# Side-chain replacements in a minibinder against a Frankia AfsR/SARP regulator

The target was an AfsR/SARP family transcriptional regulator from Frankia, possibly a single domain of the full protein. Its largely helical binding site combined exposed hydrophobic side chains with several basic residues and an acidic loop residue.

Target sequence: MADGYDFDRCRFDDLYRAGRTAAARRDAEAASRLLGQALREWRGPALADVKRGSLSAPHVMALEEARLHATELRIEADLALGRHHELVPELEDLISLHPMHDLHAQLMVAHSRSGHPKRAASVFRRLRSTLIDTMGIEPTFRTSNLMRAILAGSDLLLGDRWESSPQAFRQGTGRQLTRAR

Starting minibinder: NKAEKKEILRILAIILEILAAAKEALKDEADDSDDDDDVEDLKAAIELLNAMYDIVMDAVVIVLDEKDDDAKD

This is the structural model for those sequences.
């Protein structure tokens, strides 16, 4: 009755929940792995076989929002793991399809860590110009402050929630700074 | 000349921070005002701060384009 699409949805939900739990405890390796696995369910044959008409519009929107959130969280984990070179082309594609503020900050970090602070500045300028012209707002504080940090020779995100270089300390994950490699 | 580039970028970053703080203060005053003429004046000042910010970003890009002497050797 409720065959492949229910099965794929349950598997996605389980992996997504596990990935969010790993992110909450700052375990970037587990978050990257679990969220990556969750996102691969999106392309599975069972999901591809499900008629879209069997899902209502609110359910489809909720699934797409979860997909975008899982993608954002996976990218942040991958940045914390030092995977910035691999992320640049993916982030450029995603921003083109889903113009989100958090993805611009992530792309700026990826460019800065790849040794390209001018490209990071270009990303920020284009974002800021678009937001002012279309909505009359500034980029988020997190993104604006990142631009200023990059100019000062740092690419550390303010409020970085992930285990990264030695500043990322949290209860339950901080004692693992010496084991990561 | 690498030290000069870094110093100039640090100064430009401080100016960007000042401009952002000034813009925020003017937005707060505009939100608190009951006078439509004052609000329009504050919005015009905010537009000028936006233009100044973009001019400083022009300078940032110019400085980031400068070649480092150490990179040539």
């Amino acid at each position: 009755m409720a065959d492949g699409y229910d099965f794929d949805r349950c598997r996605f939900d389980d992996l997504y929940r596990a990935g969010r739990t790993a992110a909450a405890r700052r375990d970037a390796e587990a978050a990257s792995r679990l969220l990556g696995q969750a996102l691969r369910e999106w392309r599975g044959p069972a999901l591809a076989d499900v008629k879209r008409g069997s899902l209502s519009a609110p359910h489809v929107m909720a699934l797409e929002e979860a997909r975008l959130h899982a993608t954002e969280l996976r990218i942040e984990a991958d940045l914390a793991l030092g995977r910035h070179h691999e992320l640049v082309p993916e982030l450029e594609d995603l921003i083109s399809l889903h113009p989100m503020h958090d993805l611009h900050a992530q792309l700026m970090v990826a460019h800065s860590r790849s040794g390209h602070p001018k490209r990071a500045a270009s990303v920020f300028r284009r974002l800021r110009s678009t937001l002012i012209d279309t909505m009359g707002i500034e980029p988020t504080f997190r993104t604006s402050n990142l631009m200023r940090a990059i100019l000062a020779g740092s690419d550390l995100l303010l409020g970085d929630r992930w285990e990264s270089s030695p500043q990322a300390f949290r209860q339950g994950t901080g004692r693992q700074l010496t084991r990561a490699r | 000349n690498k030290a000069e580039k870094k110093e100039i970028l640090r100064i430009l970053a401080i100016i960007l921070e000042i401009l952002a703080a000034a813009k925020e203060a003017l937005k707060d005053e505009a939100d608190d005002s009951d006078d439509d003429d004052d609000v329009e004046d504050l919005k015009a000042a905010i537009e000028l701060l936006n233009a100044m910010y973009d001019i400083v970003m022009d300078a940032v890009v110019i400085v980031l384009d400068e070649k480092d002497d150490d990179a040539k050797d």

All structures and binding changes described here were computational predictions, not experimental observations. Residues numbered up to 73 belong to the binder, and those above 100 to the target.

In the starting design, which served as the initial running best, the first helix placed L9 and A13 against target L151 and paired K23 with E138. On the second helix, N50 hydrogen-bonded to target R128, Y53 lay against F124 and R128, and D54, M57 and D58 gathered around R125. Further along, V60 met target L151, L64 covered P117 and K118, and D65 formed a salt bridge with K118.

## L16V, E17T, M57Q and D58F

The design carrying L16V, E17T, M57Q and D58F ranked far worse than the start and was dropped. L16 had made no stable target contact and E17 had only grazed R148, whereas M57 and D58 had both engaged R125. No reliable binding arrangement emerged. Losing hydrophobic packing and a salt bridge at the same arginine may have been responsible.

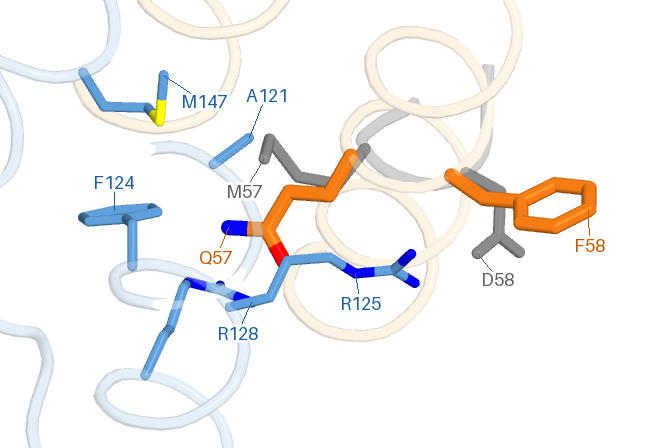
M57Q and D58F are overlaid on the earlier pose near target F124, R125 and R128, with old side chains gray, new ones orange and target residues blue. These views use one predicted model apiece and draw its polar contacts as dashes; only those that persist from model to model count as bonds in the text.

## A20D, K23I, D54N and M57F

Together, A20D, K23I, D54N and M57F were expected to enhance affinity greatly, and this design became the running best. Where M57 had reached only R125, the aromatic ring of F57 nestled against target A121, F124, R125 and M147. D20 formed a salt bridge with R148, replacing an alanine with no lasting contact.

I23 only brushed the target, but removed a positive charge from beside R128, while binder K27 took over the salt bridge to E138. N54 gave up the aspartate's salt bridge to R125 and retained the backbone hydrogen bond. Broader packing and better charge matching plausibly explained the gain, although the individual contributions could not be separated.

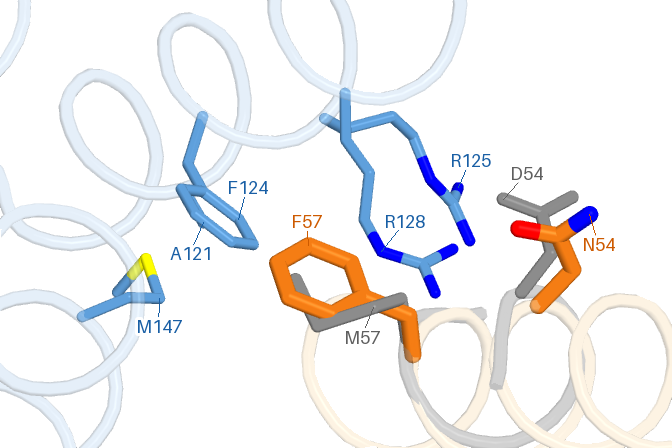
M57F and D54N are shown with target A121, F124, R125, R128 and M147.

## D20L and D65F

Combining D20L with D65F was predicted to be strongly deleterious. L20 lost the salt bridge to target R148, and F65 lost that to K118, though it lay against P117 and K118. The binder shifted: E17 now paired with R148, but L9 and A13 left L151. Hydrophobic side chains appeared to be poor substitutes for carboxylates facing these basic residues.

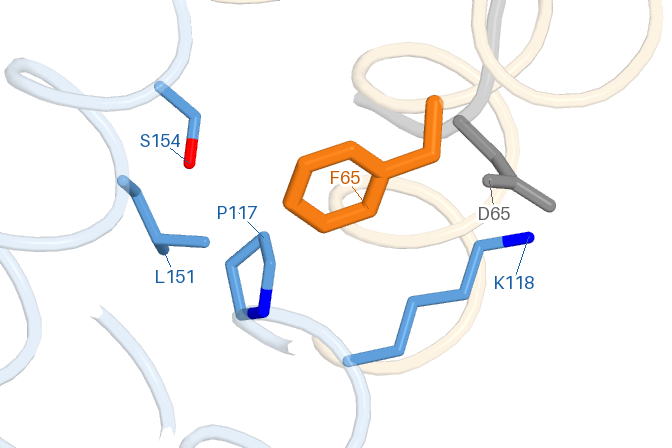
D65F is shown near target P117, K118 and L151, with the old binder overlaid on the new pose.

## R10Y, Y53D, D58E and D65Y

With R10Y, Y53D, D58E and D65Y, the design ranked far below the running best and had no dependable pose. R10 had been marginal to the interface, and D58E kept the charge facing target R125. Likelier causes were the loss of the Y53 ring from F124 and R128 and of the D65 charge from beside K118.

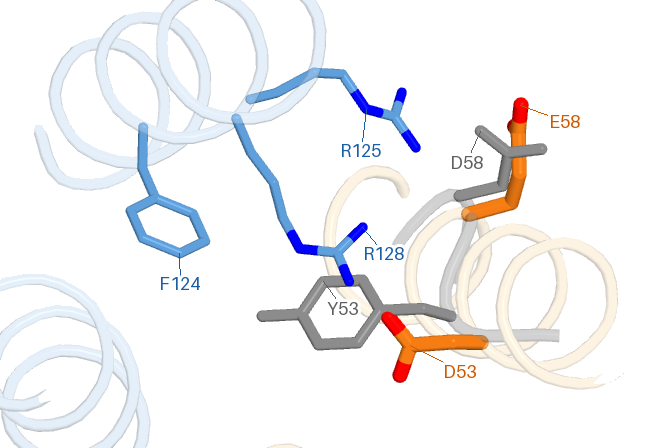
Y53D and D58E are overlaid on the earlier pose beside target F124, R125 and R128.

## A13K, D58E, L64M and D73E

A large reduction in affinity was expected from A13K, D58E, L64M and D73E. The complex could not be modelled with confidence. A13 had fitted against target R148 and L151, where a lysine might introduce both crowding and repulsion. The other replacements were conservative, but altered the side chains meeting R125 and the P117, K118 and L151 surface; D73 lay outside the interface.

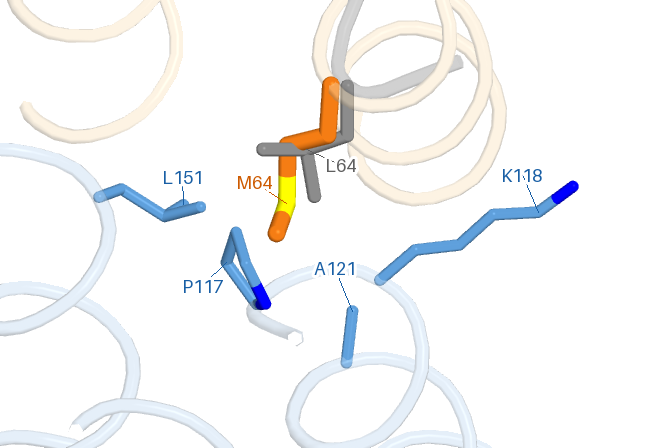
L64M is overlaid on the earlier pose among target P117, K118, A121 and L151.

## Y53D and D65K

The pair Y53D and D65K ranked much worse, leaving the binder's placement uncertain. Aspartate might attract target R128 but could not reproduce the tyrosine's broad contact with F124. Lysine at position 65 also put a like charge where a salt bridge to K118 had been. Either could have contributed.

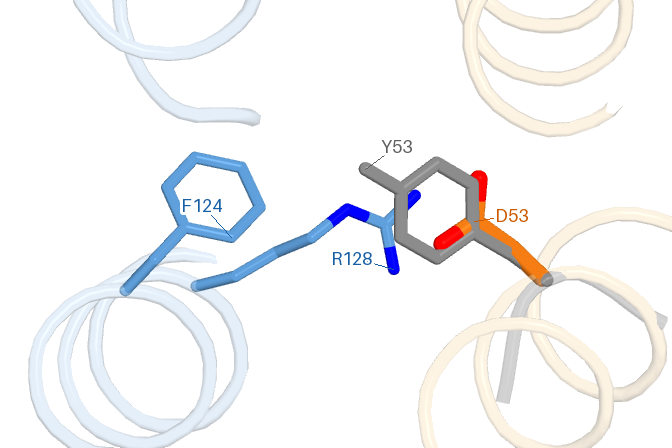
Y53D is overlaid on the earlier pose next to target F124 and R128.

## L9I and N54G

L9I with N54G was predicted to be highly deleterious. I9 still met target L151, but A13 no longer did, and G54 lost the backbone hydrogen bond to R125. A new salt bridge between D20 and R128 did not compensate. Glycine may have loosened the second helix, or the branching of isoleucine may have disturbed the fit of the first.

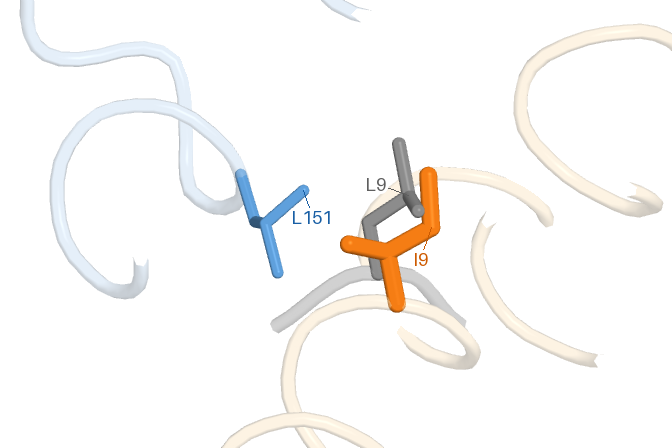
L9I is shown against target L151.

## L9W and R10M

Introducing L9W and R10M was expected to reduce affinity sharply, and no convincing pose was obtained. L9 had rested on target L151, which R10 had scarcely reached. The bulky indole may not have fitted the leucine's space, although an effect of removing the arginine could not be excluded.

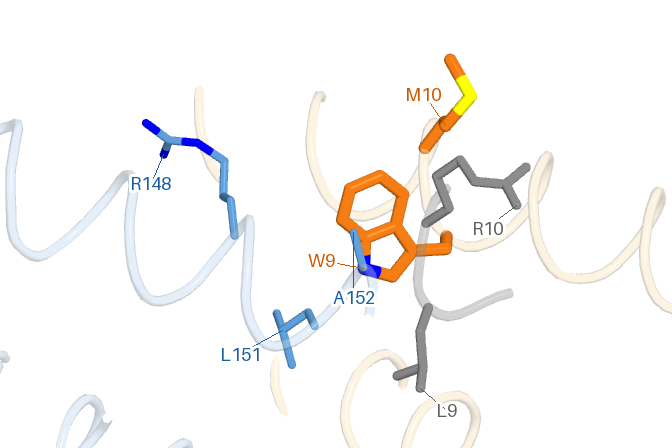
L9W and R10M are shown near target R148, L151 and A152.

## A13H, E17W, I23K and Y53E

The combination of A13H, E17W, I23K and Y53E ranked far worse, with no trustworthy model of the complex. Larger rings replaced the two residues lying against target R148, lysine returned to the vicinity of R128, and F124 lost its aromatic partner. Crowding, repulsion and lost packing were all possible causes.

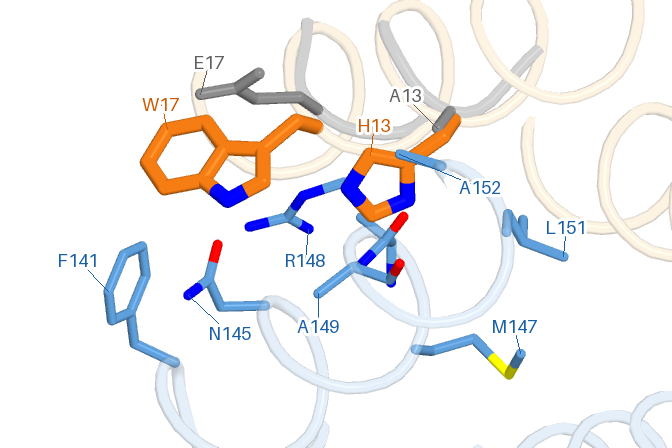
A13H and E17W are overlaid on the earlier pose near target M147, R148, L151 and A152.

## L9Q and L64F

L9Q and L64F were jointly predicted to be very deleterious, and the binding mode was unresolved. Both leucines had contacted target L151, with L64 also covering P117 and K118. Glutamine was perhaps too polar for this surface, or phenylalanine too large and rigid.

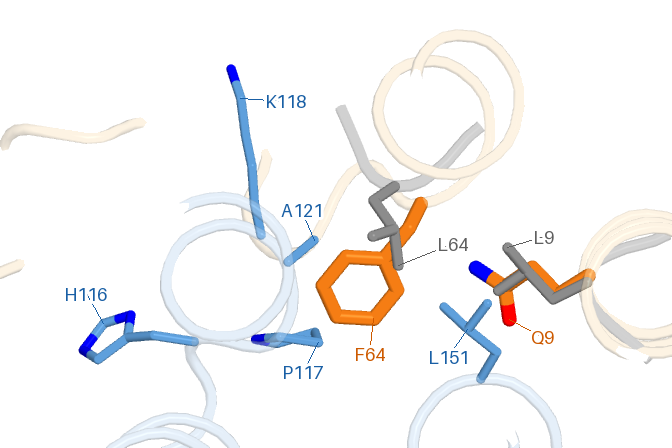
L64F and L9Q are overlaid on the earlier pose near target P117, K118, A121 and L151.

## E17L and V61A

A design with E17L and V61A ranked much worse than the running best. L17 lay against target R148 as the glutamate had, while A61 lost the valine's faint contacts with K118 and R125. These modest contact changes did not explain so large a decline.

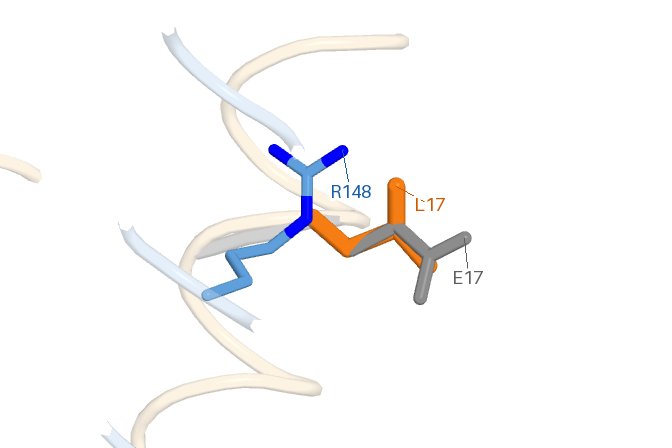
E17L is shown beside target R148.

## D68F and D73Q

D68F and D73Q were predicted to be neutral, and the running best was retained. Neither position in the binder's C-terminal tail made a stable target contact before or after replacement, which probably accounted for the tolerance. D65 lost its close packing against K118 without evident cost.

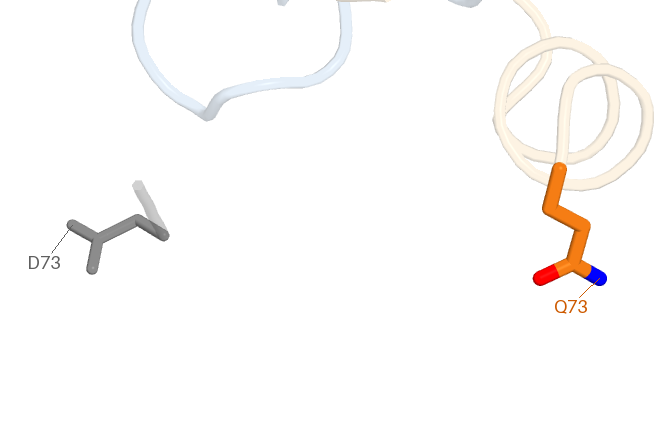
D73Q is shown with the old binder overlaid on the new pose and no target residue near enough to be drawn.

## E17R and Y53R

Affinity was expected to fall steeply with E17R and Y53R. No credible pose remained. E17 had lain against target R148, and Y53 against F124 and R128, so each new arginine would have faced a target arginine, suggesting electrostatic repulsion in addition to the lost ring.

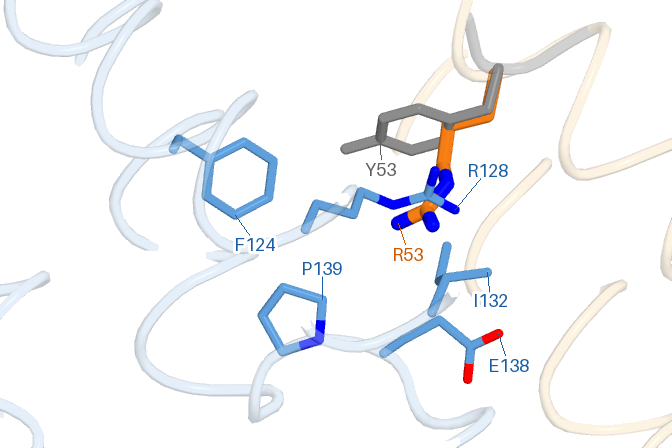
Y53R is overlaid on the earlier pose near target F124, R128, I132 and E138.

## L9F and Y53F

The replacements L9F and Y53F gave a design that ranked far worse and could not be placed reliably. Y53F preserved the ring that had met target F124 and R128, removing only its hydroxyl, while L9F enlarged the residue at L151. A poor fit at position 9 seemed plausible, but the hydroxyl may also have mattered.

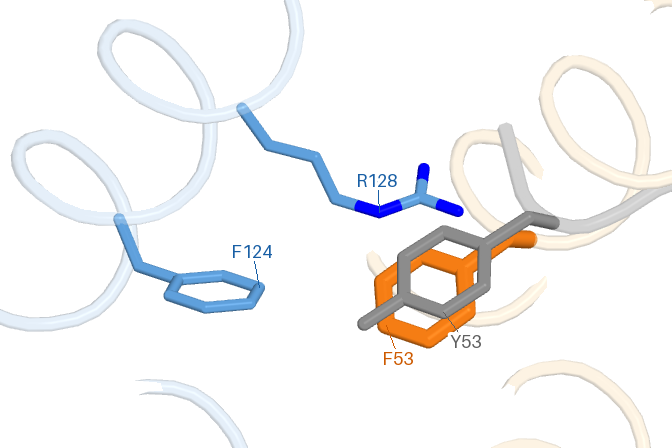
Y53F is shown with target F124 and R128.

## L9V and D73S

A strongly deleterious effect was predicted for L9V with D73S, and the pose was again uncertain. Position 73 had no stable target contact and had tolerated glutamine, so the shorter, β-branched valine facing L151 was the likelier cause.

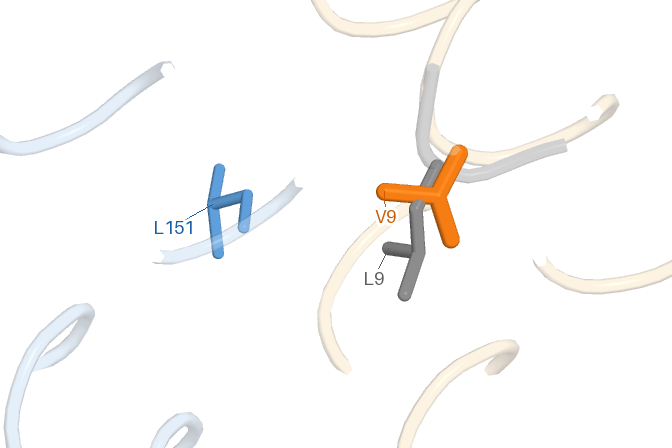
L9V is shown next to target L151.

## F57L and D73Y

F57L with D73Y was expected to reduce affinity substantially. L57 kept contact with target F124 and R125 but no longer reached A121 or M147, and N54 lost its backbone hydrogen bond to R125. Since Y73 stayed clear of the target, the decline probably reflected leucine's incomplete filling of the space occupied by the ring.

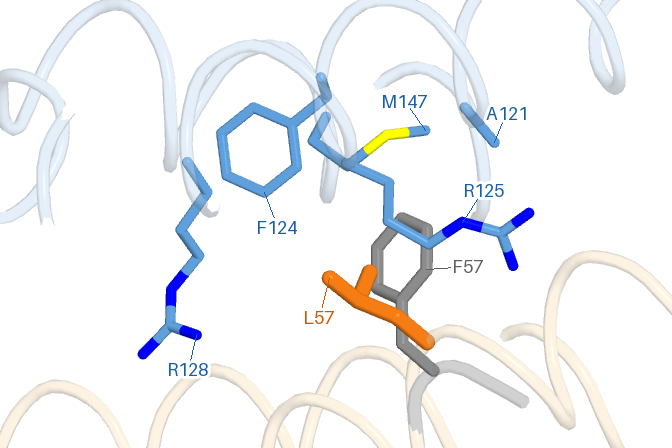
F57L is shown among target A121, F124, R125, R128 and M147.

## E17G and V61E

With E17G and V61E, the design ranked better and became the running best. V61 had only skimmed target K118 and R125, whereas E61 lay along R125 and formed a salt bridge with it, alongside D58. G17 relinquished most of the contact with R148. The added charge pair was a plausible source of the gain, but neither replacement was tested alone.

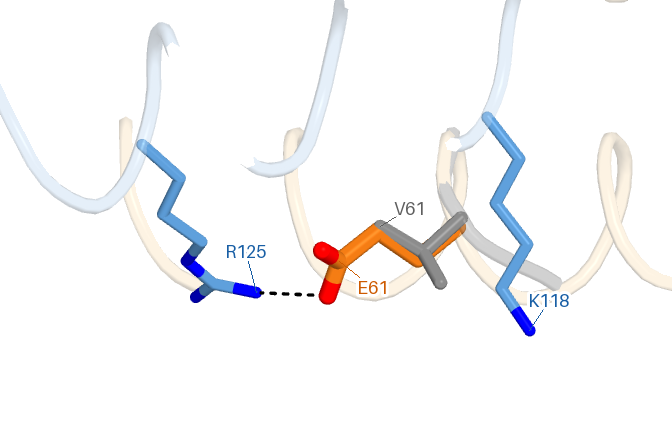
V61E is shown with target K118 and R125.

## The final design and the preferences of the target

The best design overall carried E17G, A20D, K23I, D54N, M57F and V61E. It ranked far better than the start, and its interface was predicted with confidence.

Final sequence: NKAEKKEILRILAIILGILDAAIEALKDEADDSDDDDDVEDLKAAIELLNAMYNIVFDAVEIVLDEKDDDAKD

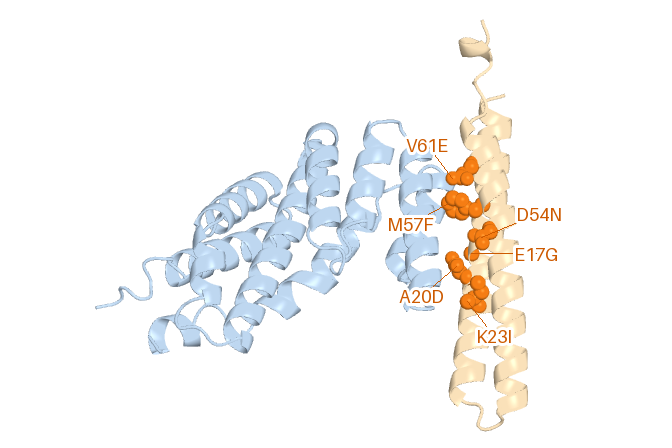
The whole final complex is shown with the target pale blue, the binder pale orange and side chains differing from the start as orange spheres.

The predictions favored a closely fitted hydrophobic centre. On the binder, this meant phenylalanine at 57 spanning target A121, F124, R125 and M147, and tyrosine at 53 against F124 and R128. Binder L9, a small A13 and V60 surrounded target L151, L16 met R148, and L64 covered P117 and K118.

Around this centre, they favored complementary charge: binder D20 opposite R148, D58 and E61 opposite R125, D65 opposite K118, and K27 opposite E138, where it also hydrogen-bonded to the G136 backbone. N50 and N54 supplied hydrogen bonds to R128 and R125, respectively.

The predictions argued against positive charges facing the target's basic residues, hydrophobic substitutes for the paired carboxylates, bulk at 13 and 17, and a smaller side chain at 57. Every design that altered L9 or Y53 ranked far worse, while the tail appeared to offer little. Because replacements were always made in groups, these position-specific preferences remained inferences.